Fitting a minibinder to the helical face of a DinB family protein

The target, a DinB family protein from Planctomycetota, posed a problem of mixed chemistry. Its helices exposed aromatic and aliphatic side chains among charged and polar ones, so a partner had to cover greasy surface while accommodating the charges beside it. Every structure and binding effect described here was computed, and none was measured.

Target sequence: MKQPDPGHIDNILQQLDFGPKLVVPLVREVPAAILKRRPAPGVWSAHEHACHLPAVQPLMMTRLEYILSDPAPVIEPYEPANDDPDDALLKVDLDEAMERFSRERRAMLDHLRKLTPEEWSITAEHGEYSHYSVFIMFRHIALHDLYHAYRIEQRLLNKDWADAR

Starting binder sequence: GSSFYFSADFDYDESDVQVLERALERLEELIEELGEDATFERRMYDFLKRVLERVEELVREQQ

The 63-residue binder began with a loop and two helices against this face. In the loop, F6, F10 and Y12 covered the target's stretch from F18 to P25. Helix 1 ran past target N11, Q14, Q15 and F18, while helix 2 presented F40, M44 and F47 to the region around target L146 and Y150. Each design below was made from, and compared with, the best one so far, called the incumbent.

Design 1. Once V was changed to A at position 19, the binder was predicted to bind the target more tightly. In helix 1, alanine touched the same target Q14, Q15 and F18 as valine had. Binder Q18 took over from R22 in hydrogen bonding to target Q14, and binder L48 reached target L146, although binder F47 lost target L26. The smaller, helix-friendly residue may have let the binder settle more comfortably. This design became the incumbent.

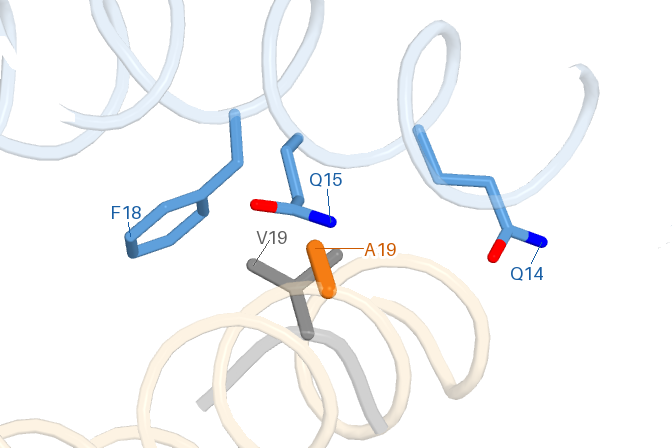
V to A at position 19, with the old side chain in gray, the new one in orange and target Q14, Q15 and F18 in blue. Throughout, dashed lines are the polar contacts of just the one model drawn; only those that persist from model to model count as bonds in the text.

Design 2. D to N at position 9 was likely a wash for predicted binding. This loop aspartate had formed a salt bridge with target R28 in the starting model, but it had no lasting partner in the incumbent, and asparagine found none either. Its charge seemed dispensable, and the incumbent stayed.

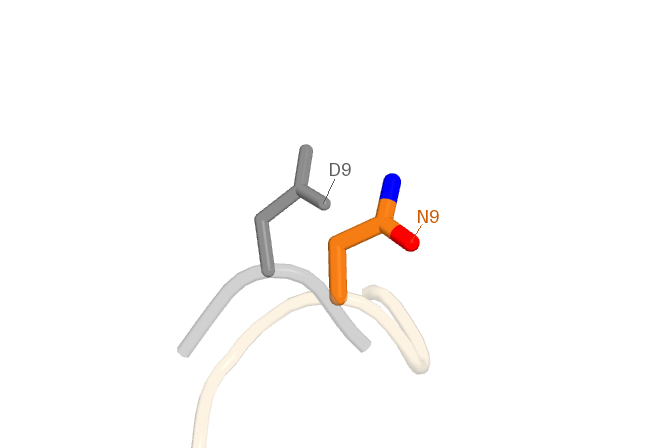
D to N at position 9, with no target residue near enough to be drawn.

Design 3. After A to V at position 19 and A to Y at position 23, the binder was predicted to hold the target more loosely than the incumbent did. Alanine at 23 had only grazed target Q15 and L146, whereas tyrosine pressed against both and against L143. However, binder Q18 lost its hydrogen bond to target Q14. Since the return to valine undid the earlier gain, the tyrosine could not be blamed separately. Neither change was kept.

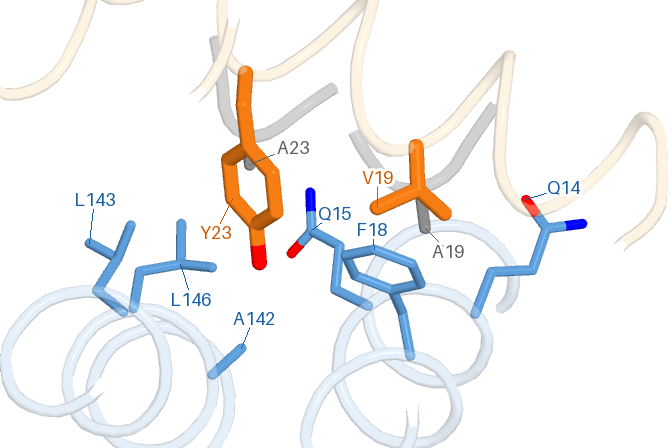
A to V at position 19 and A to Y at position 23, near target Q14, Q15, F18, L143 and L146.

Design 4. With R to F at position 43 and F to R at position 47, the binder was expected to bind far more loosely. In helix 2, R43 had leaned on target Y150, and F47 had nestled among target L22, A149, Y150 and E153. The variant could not be placed reliably and was dropped. Putting a charge in that largely nonpolar hollow was a plausible cause, though neither change was tested alone.

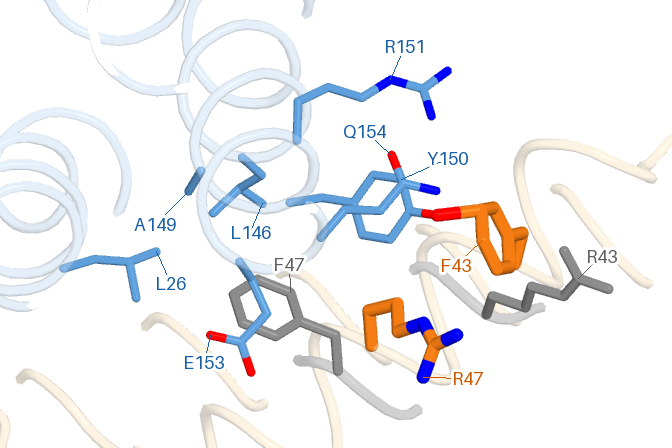
R to F at position 43 and F to R at position 47, beside target L146, A149, Y150 and E153.

Design 5. M to F at position 44 likely made no difference to predicted affinity. The ring kept methionine's contacts with target L146, Y147 and Y150 and extended to L143, while binder R43 slipped off target Y150. This hydrophobic patch evidently accepted either a flexible chain or a rigid ring, and the incumbent stayed.

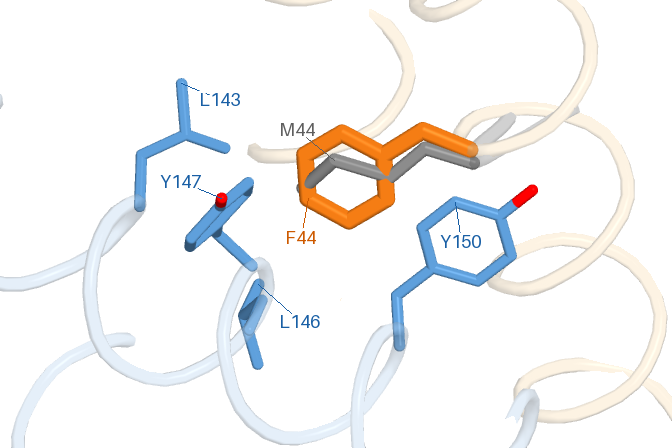
M to F at position 44, against target L143, L146, Y147 and Y150.

Design 6. After R to L at position 22 and F to D at position 47, the binder's modelled hold was far looser than the incumbent's. R22 had rested against target N11, and F47 had filled its hollow, but the variant had no trustworthy binding arrangement. Aspartate would have left nonpolar surface uncovered and brought a negative charge near target E153, although the leucine may also have contributed. Both changes were discarded.

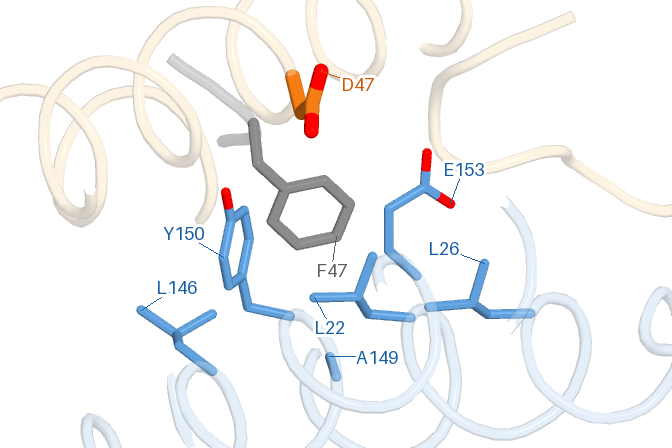
F to D at position 47, among target L22, A149, Y150 and E153.

Design 7. Once Y was changed to F at position 5, the binder was predicted to bind as before. The backbone of this loop residue stopped hydrogen bonding to target E29, and neighboring binder F6 let go of target L22 and P25. These losses had little effect, suggesting that the early loop contributed only weakly. The incumbent stayed.

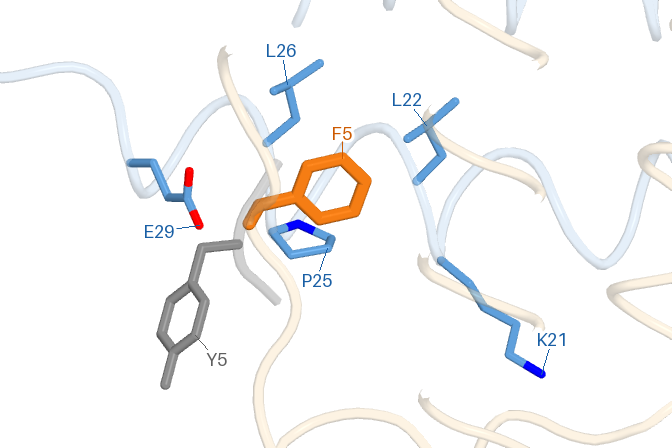
Y to F at position 5, near target L22, P25 and E29.

Design 8. R to M at position 26 was likely a setback for predicted binding. The helix 1 arginine had lain against target R139, a pairing of like charges. Methionine removed that apparent repulsion, kept the contact and also reached target Q15 and L143, so the contacts did not explain the loss. Arginine was retained.

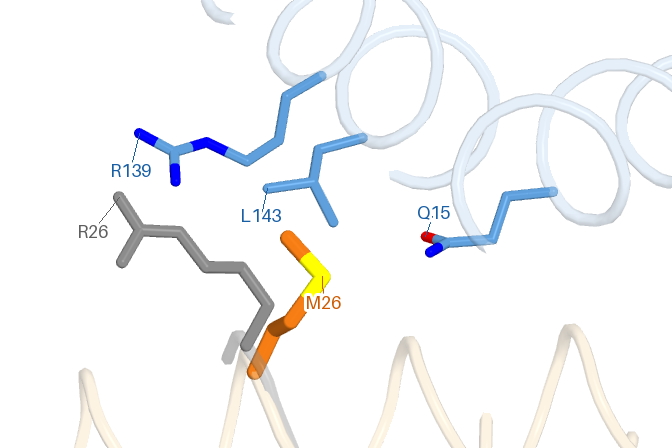
R to M at position 26, beside target Q15, R139 and L143.

Design 9. After R to A at position 43, the binder was predicted to hold on about as tightly as the incumbent did. Alanine still touched target Y150, which suggested that arginine's length and charge added little there. The incumbent stayed.

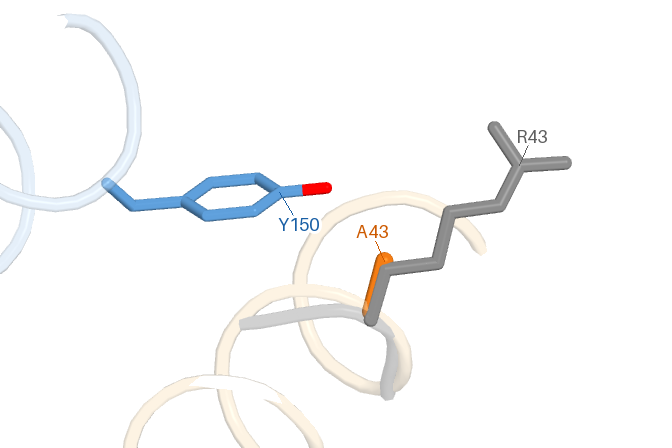
R to A at position 43, next to target Y150.

Design 10. With F to L at position 10 and Y to Q at position 12, predicted binding became far weaker. F10 had covered target V24 and P25, while Y12 had lain against target F18 and K21 and hydrogen bonded to the backbone of K21. Without these rings, no dependable complex emerged. The middle of the loop appeared to be an anchor, though the pair did not show which ring mattered more. Neither change was kept.

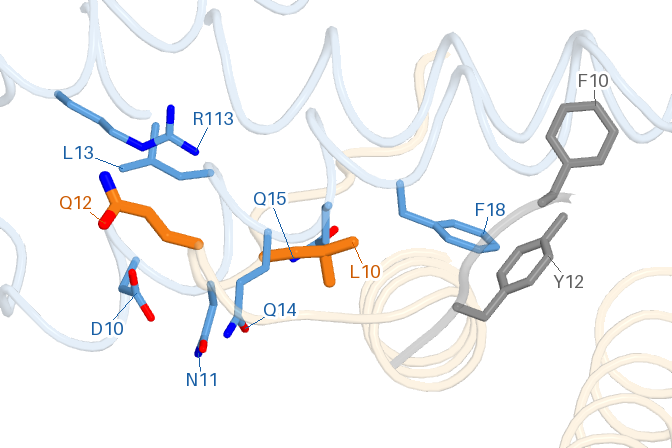
F to L at position 10 and Y to Q at position 12, with the variant overlaid on the earlier design's pose and target N11, Q14, Q15 and F18 drawn.

Design 11. F to M at position 6 with S to K at position 15 was likely a wash for modelled affinity. In the loop, methionine kept target L22 and traded target P25 for F18. In helix 1, lysine merely brushed target Q14, as serine had. Binder Q18 lost its hydrogen bond to target Q14 at no evident net cost, and the incumbent stayed.

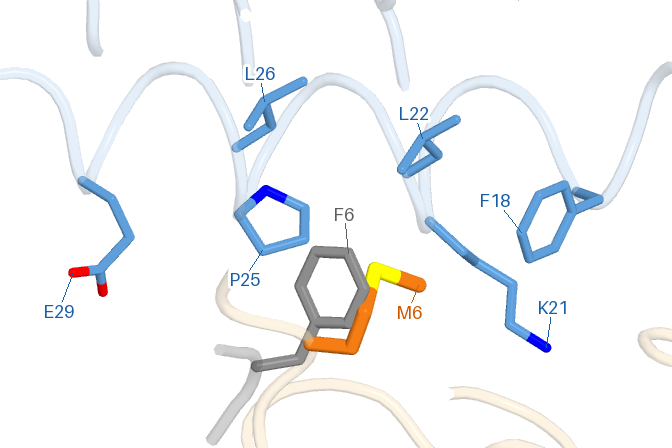
F to M at position 6, near target F18, L22 and P25.

Design 12. After R to W at position 43, the binder was expected to hold the target more loosely than the incumbent did. Tryptophan met target Y150, just as arginine and alanine had, and gained no new partner. The contacts gave no clear reason for the decline, although a broad, rigid ring may have fitted poorly where a small or flexible residue was tolerated. The change was dropped.

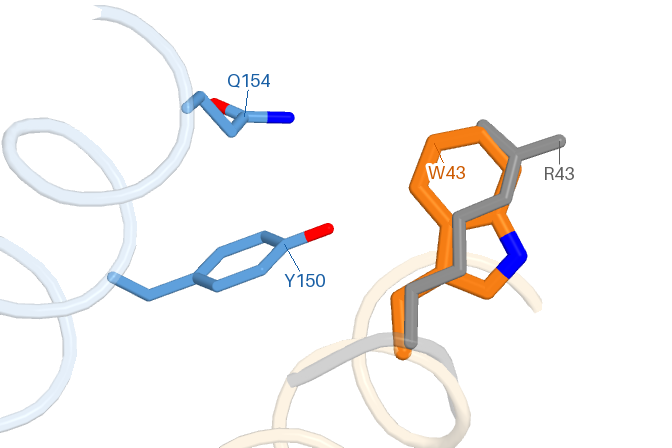
R to W at position 43, beside target Y150 and Q154.

Design 13. Once F was changed to L at position 4 and F to Y at position 47, the binder was predicted to bind as before. F4 had only skimmed target E29 and E153, and leucine made no lasting contact. Tyrosine at 47 kept target Y150 and E153 but lost L22 and A149. Preserving an aromatic ring beside target Y150 may have been enough. The incumbent stayed.

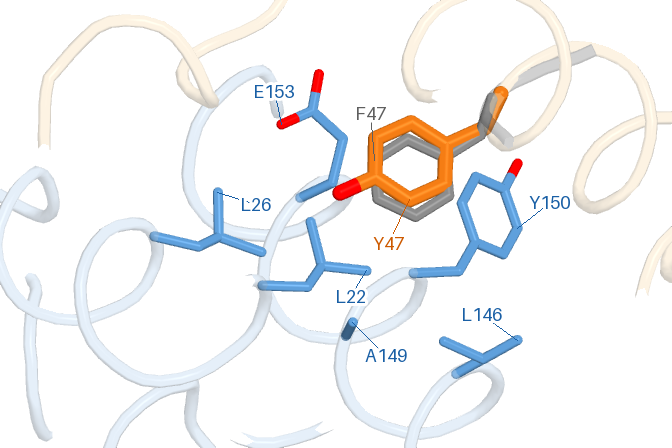
F to Y at position 47, among target L22, A149, Y150 and E153.

Design 14. F to W at position 10 with L to Y at position 20 was likely a severe setback for predicted binding. F10 had sat on target V24 and P25, and L20 of helix 1 on target F18. With both enlarged, the binder's placement became uncertain. Either ring might have crowded a close fit, and neither was kept.

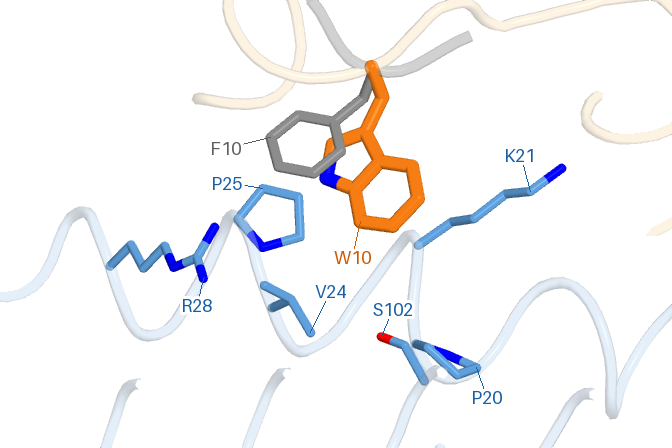
F to W at position 10, near target K21, V24, P25 and R28.

Design 15. After S to M at position 15 and F to L at position 47, the binder's computed grip was far looser than the incumbent's, with no credible bound structure. S15 had scarcely reached target Q14 and had given way to lysine without evident harm, so suspicion fell mainly on position 47. Leucine was hydrophobic but lacked a flat face to offer target Y150. The pair was discarded.

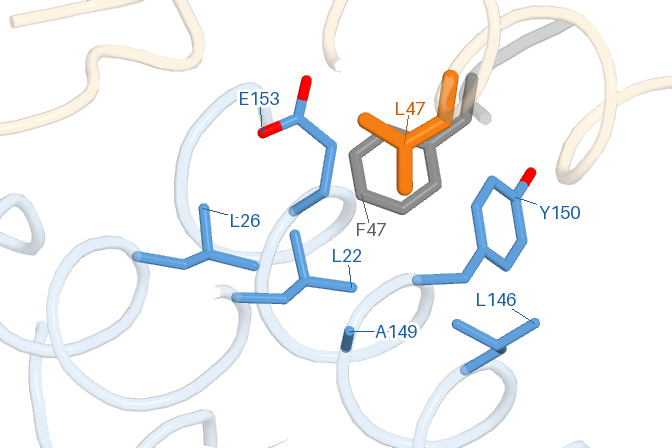
F to L at position 47, among target L22, A149, Y150 and E153.

Design 16. With Y to F at position 12 and D to R at position 16, the binder was predicted to bind far more loosely, and its position on the target was unresolved. Y12 had hydrogen bonded to the backbone of target K21, while D16 of helix 1, despite lying near target D17, had formed a salt bridge with that same lysine. Losing the hydroxyl and reversing the charge plausibly undermined both links. Neither change was kept.

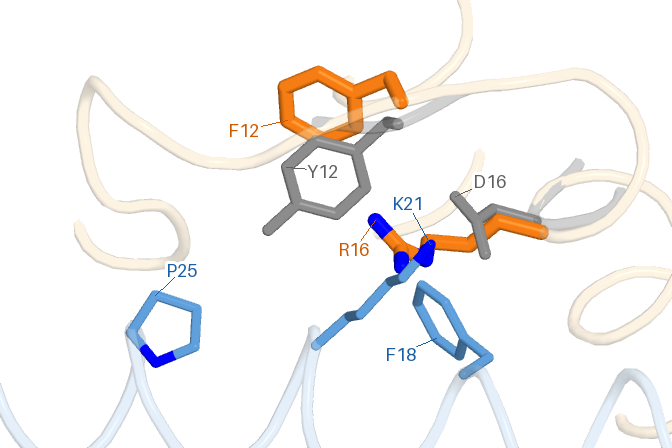
Y to F at position 12 and D to R at position 16, with the variant overlaid on the earlier design's pose near target F18, K21 and P25.

Design 17. R to G at position 22 with M to F at position 44 was likely an improvement in predicted affinity. Arginine had rested on target N11, whereas glycine only brushed target N11 and Q15, and binder Q18 gained a backbone hydrogen bond with target N11. F44 again added target L143, and binder V51 reached target F18 as binder A19 left it. Because F44 alone had been neutral, the gain probably came from the glycine or the combination, perhaps by giving helix 1 room to shift. This design became the incumbent.

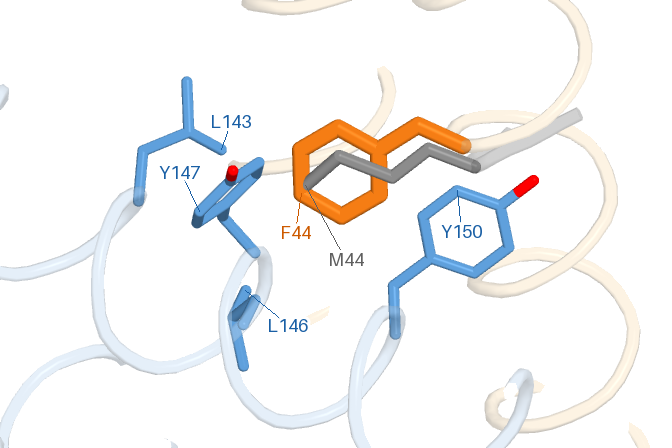
M to F at position 44, set against target L143, L146, Y147 and Y150.

Design 18. After L to M at position 20 and L to R at position 27, the binder was predicted to hold on more loosely than the incumbent did. Methionine preserved the contact with target F18, and arginine reached target L143 where leucine had lacked a steady partner. The contacts did not account for the decline, though replacing these leucines may have disturbed the binder's own core. Both changes were dropped.

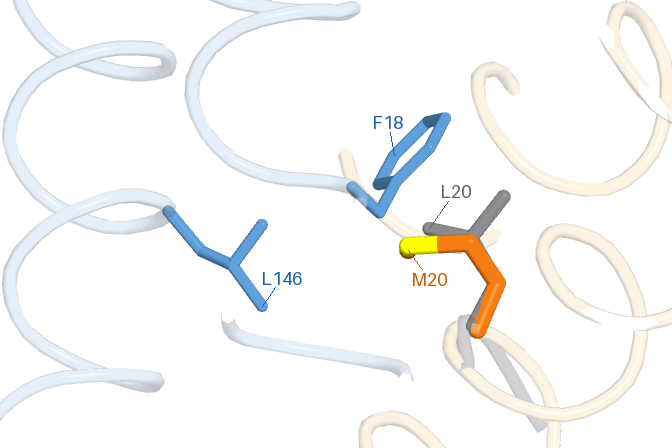
L to M at position 20, near target F18 and L146.

Design 17 was the best overall, combining V to A at position 19, R to G at position 22 and M to F at position 44. Its interface was modelled with confidence, and its predicted binding was far better than that of the starting design.

Final binder sequence: GSSFYFSADFDYDESDVQALEGALERLEELIEELGEDATFERRFYDFLKRVLERVEELVREQQ

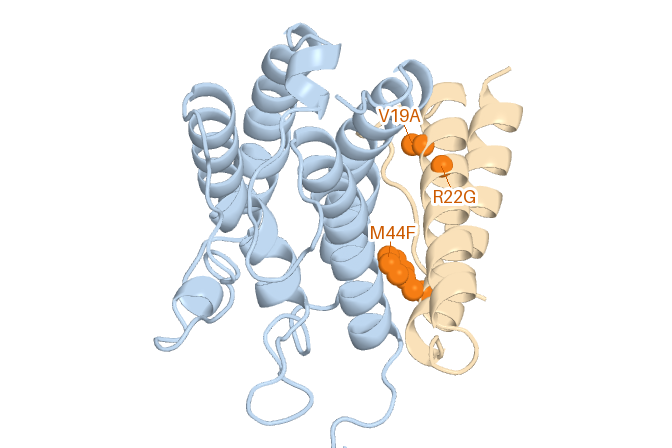
The whole final complex, with the target in pale blue, the binder in pale orange and the side chains that differ from the start as orange spheres.

For this target, the predictions favored a binder with aromatic anchors in two places. In the loop, F10 covered target V24 and P25, while Y12 and the acidic D16 of helix 1 held target K21 and F18. On helix 2, F40, F47 and either F or M at 44 covered the surface around target Y150, with R50 forming a salt bridge to target E153. Binder L20, V51 and V55 supplied aliphatic contact to target F18. The predictions also favored small side chains facing target N11, Q14 and Q15, namely alanine at 19 and, alongside F44, glycine at 22.

The models argued against tryptophan at 43 and methionine at 26. They also cautioned against nonaromatic residues at 47 and against disturbing binder positions 10, 12, 16 and 20, although that evidence came entirely from paired changes. Extra contacts alone did not ensure tighter predicted binding, and the better designs kept the anchors while trimming bulk from helix 1.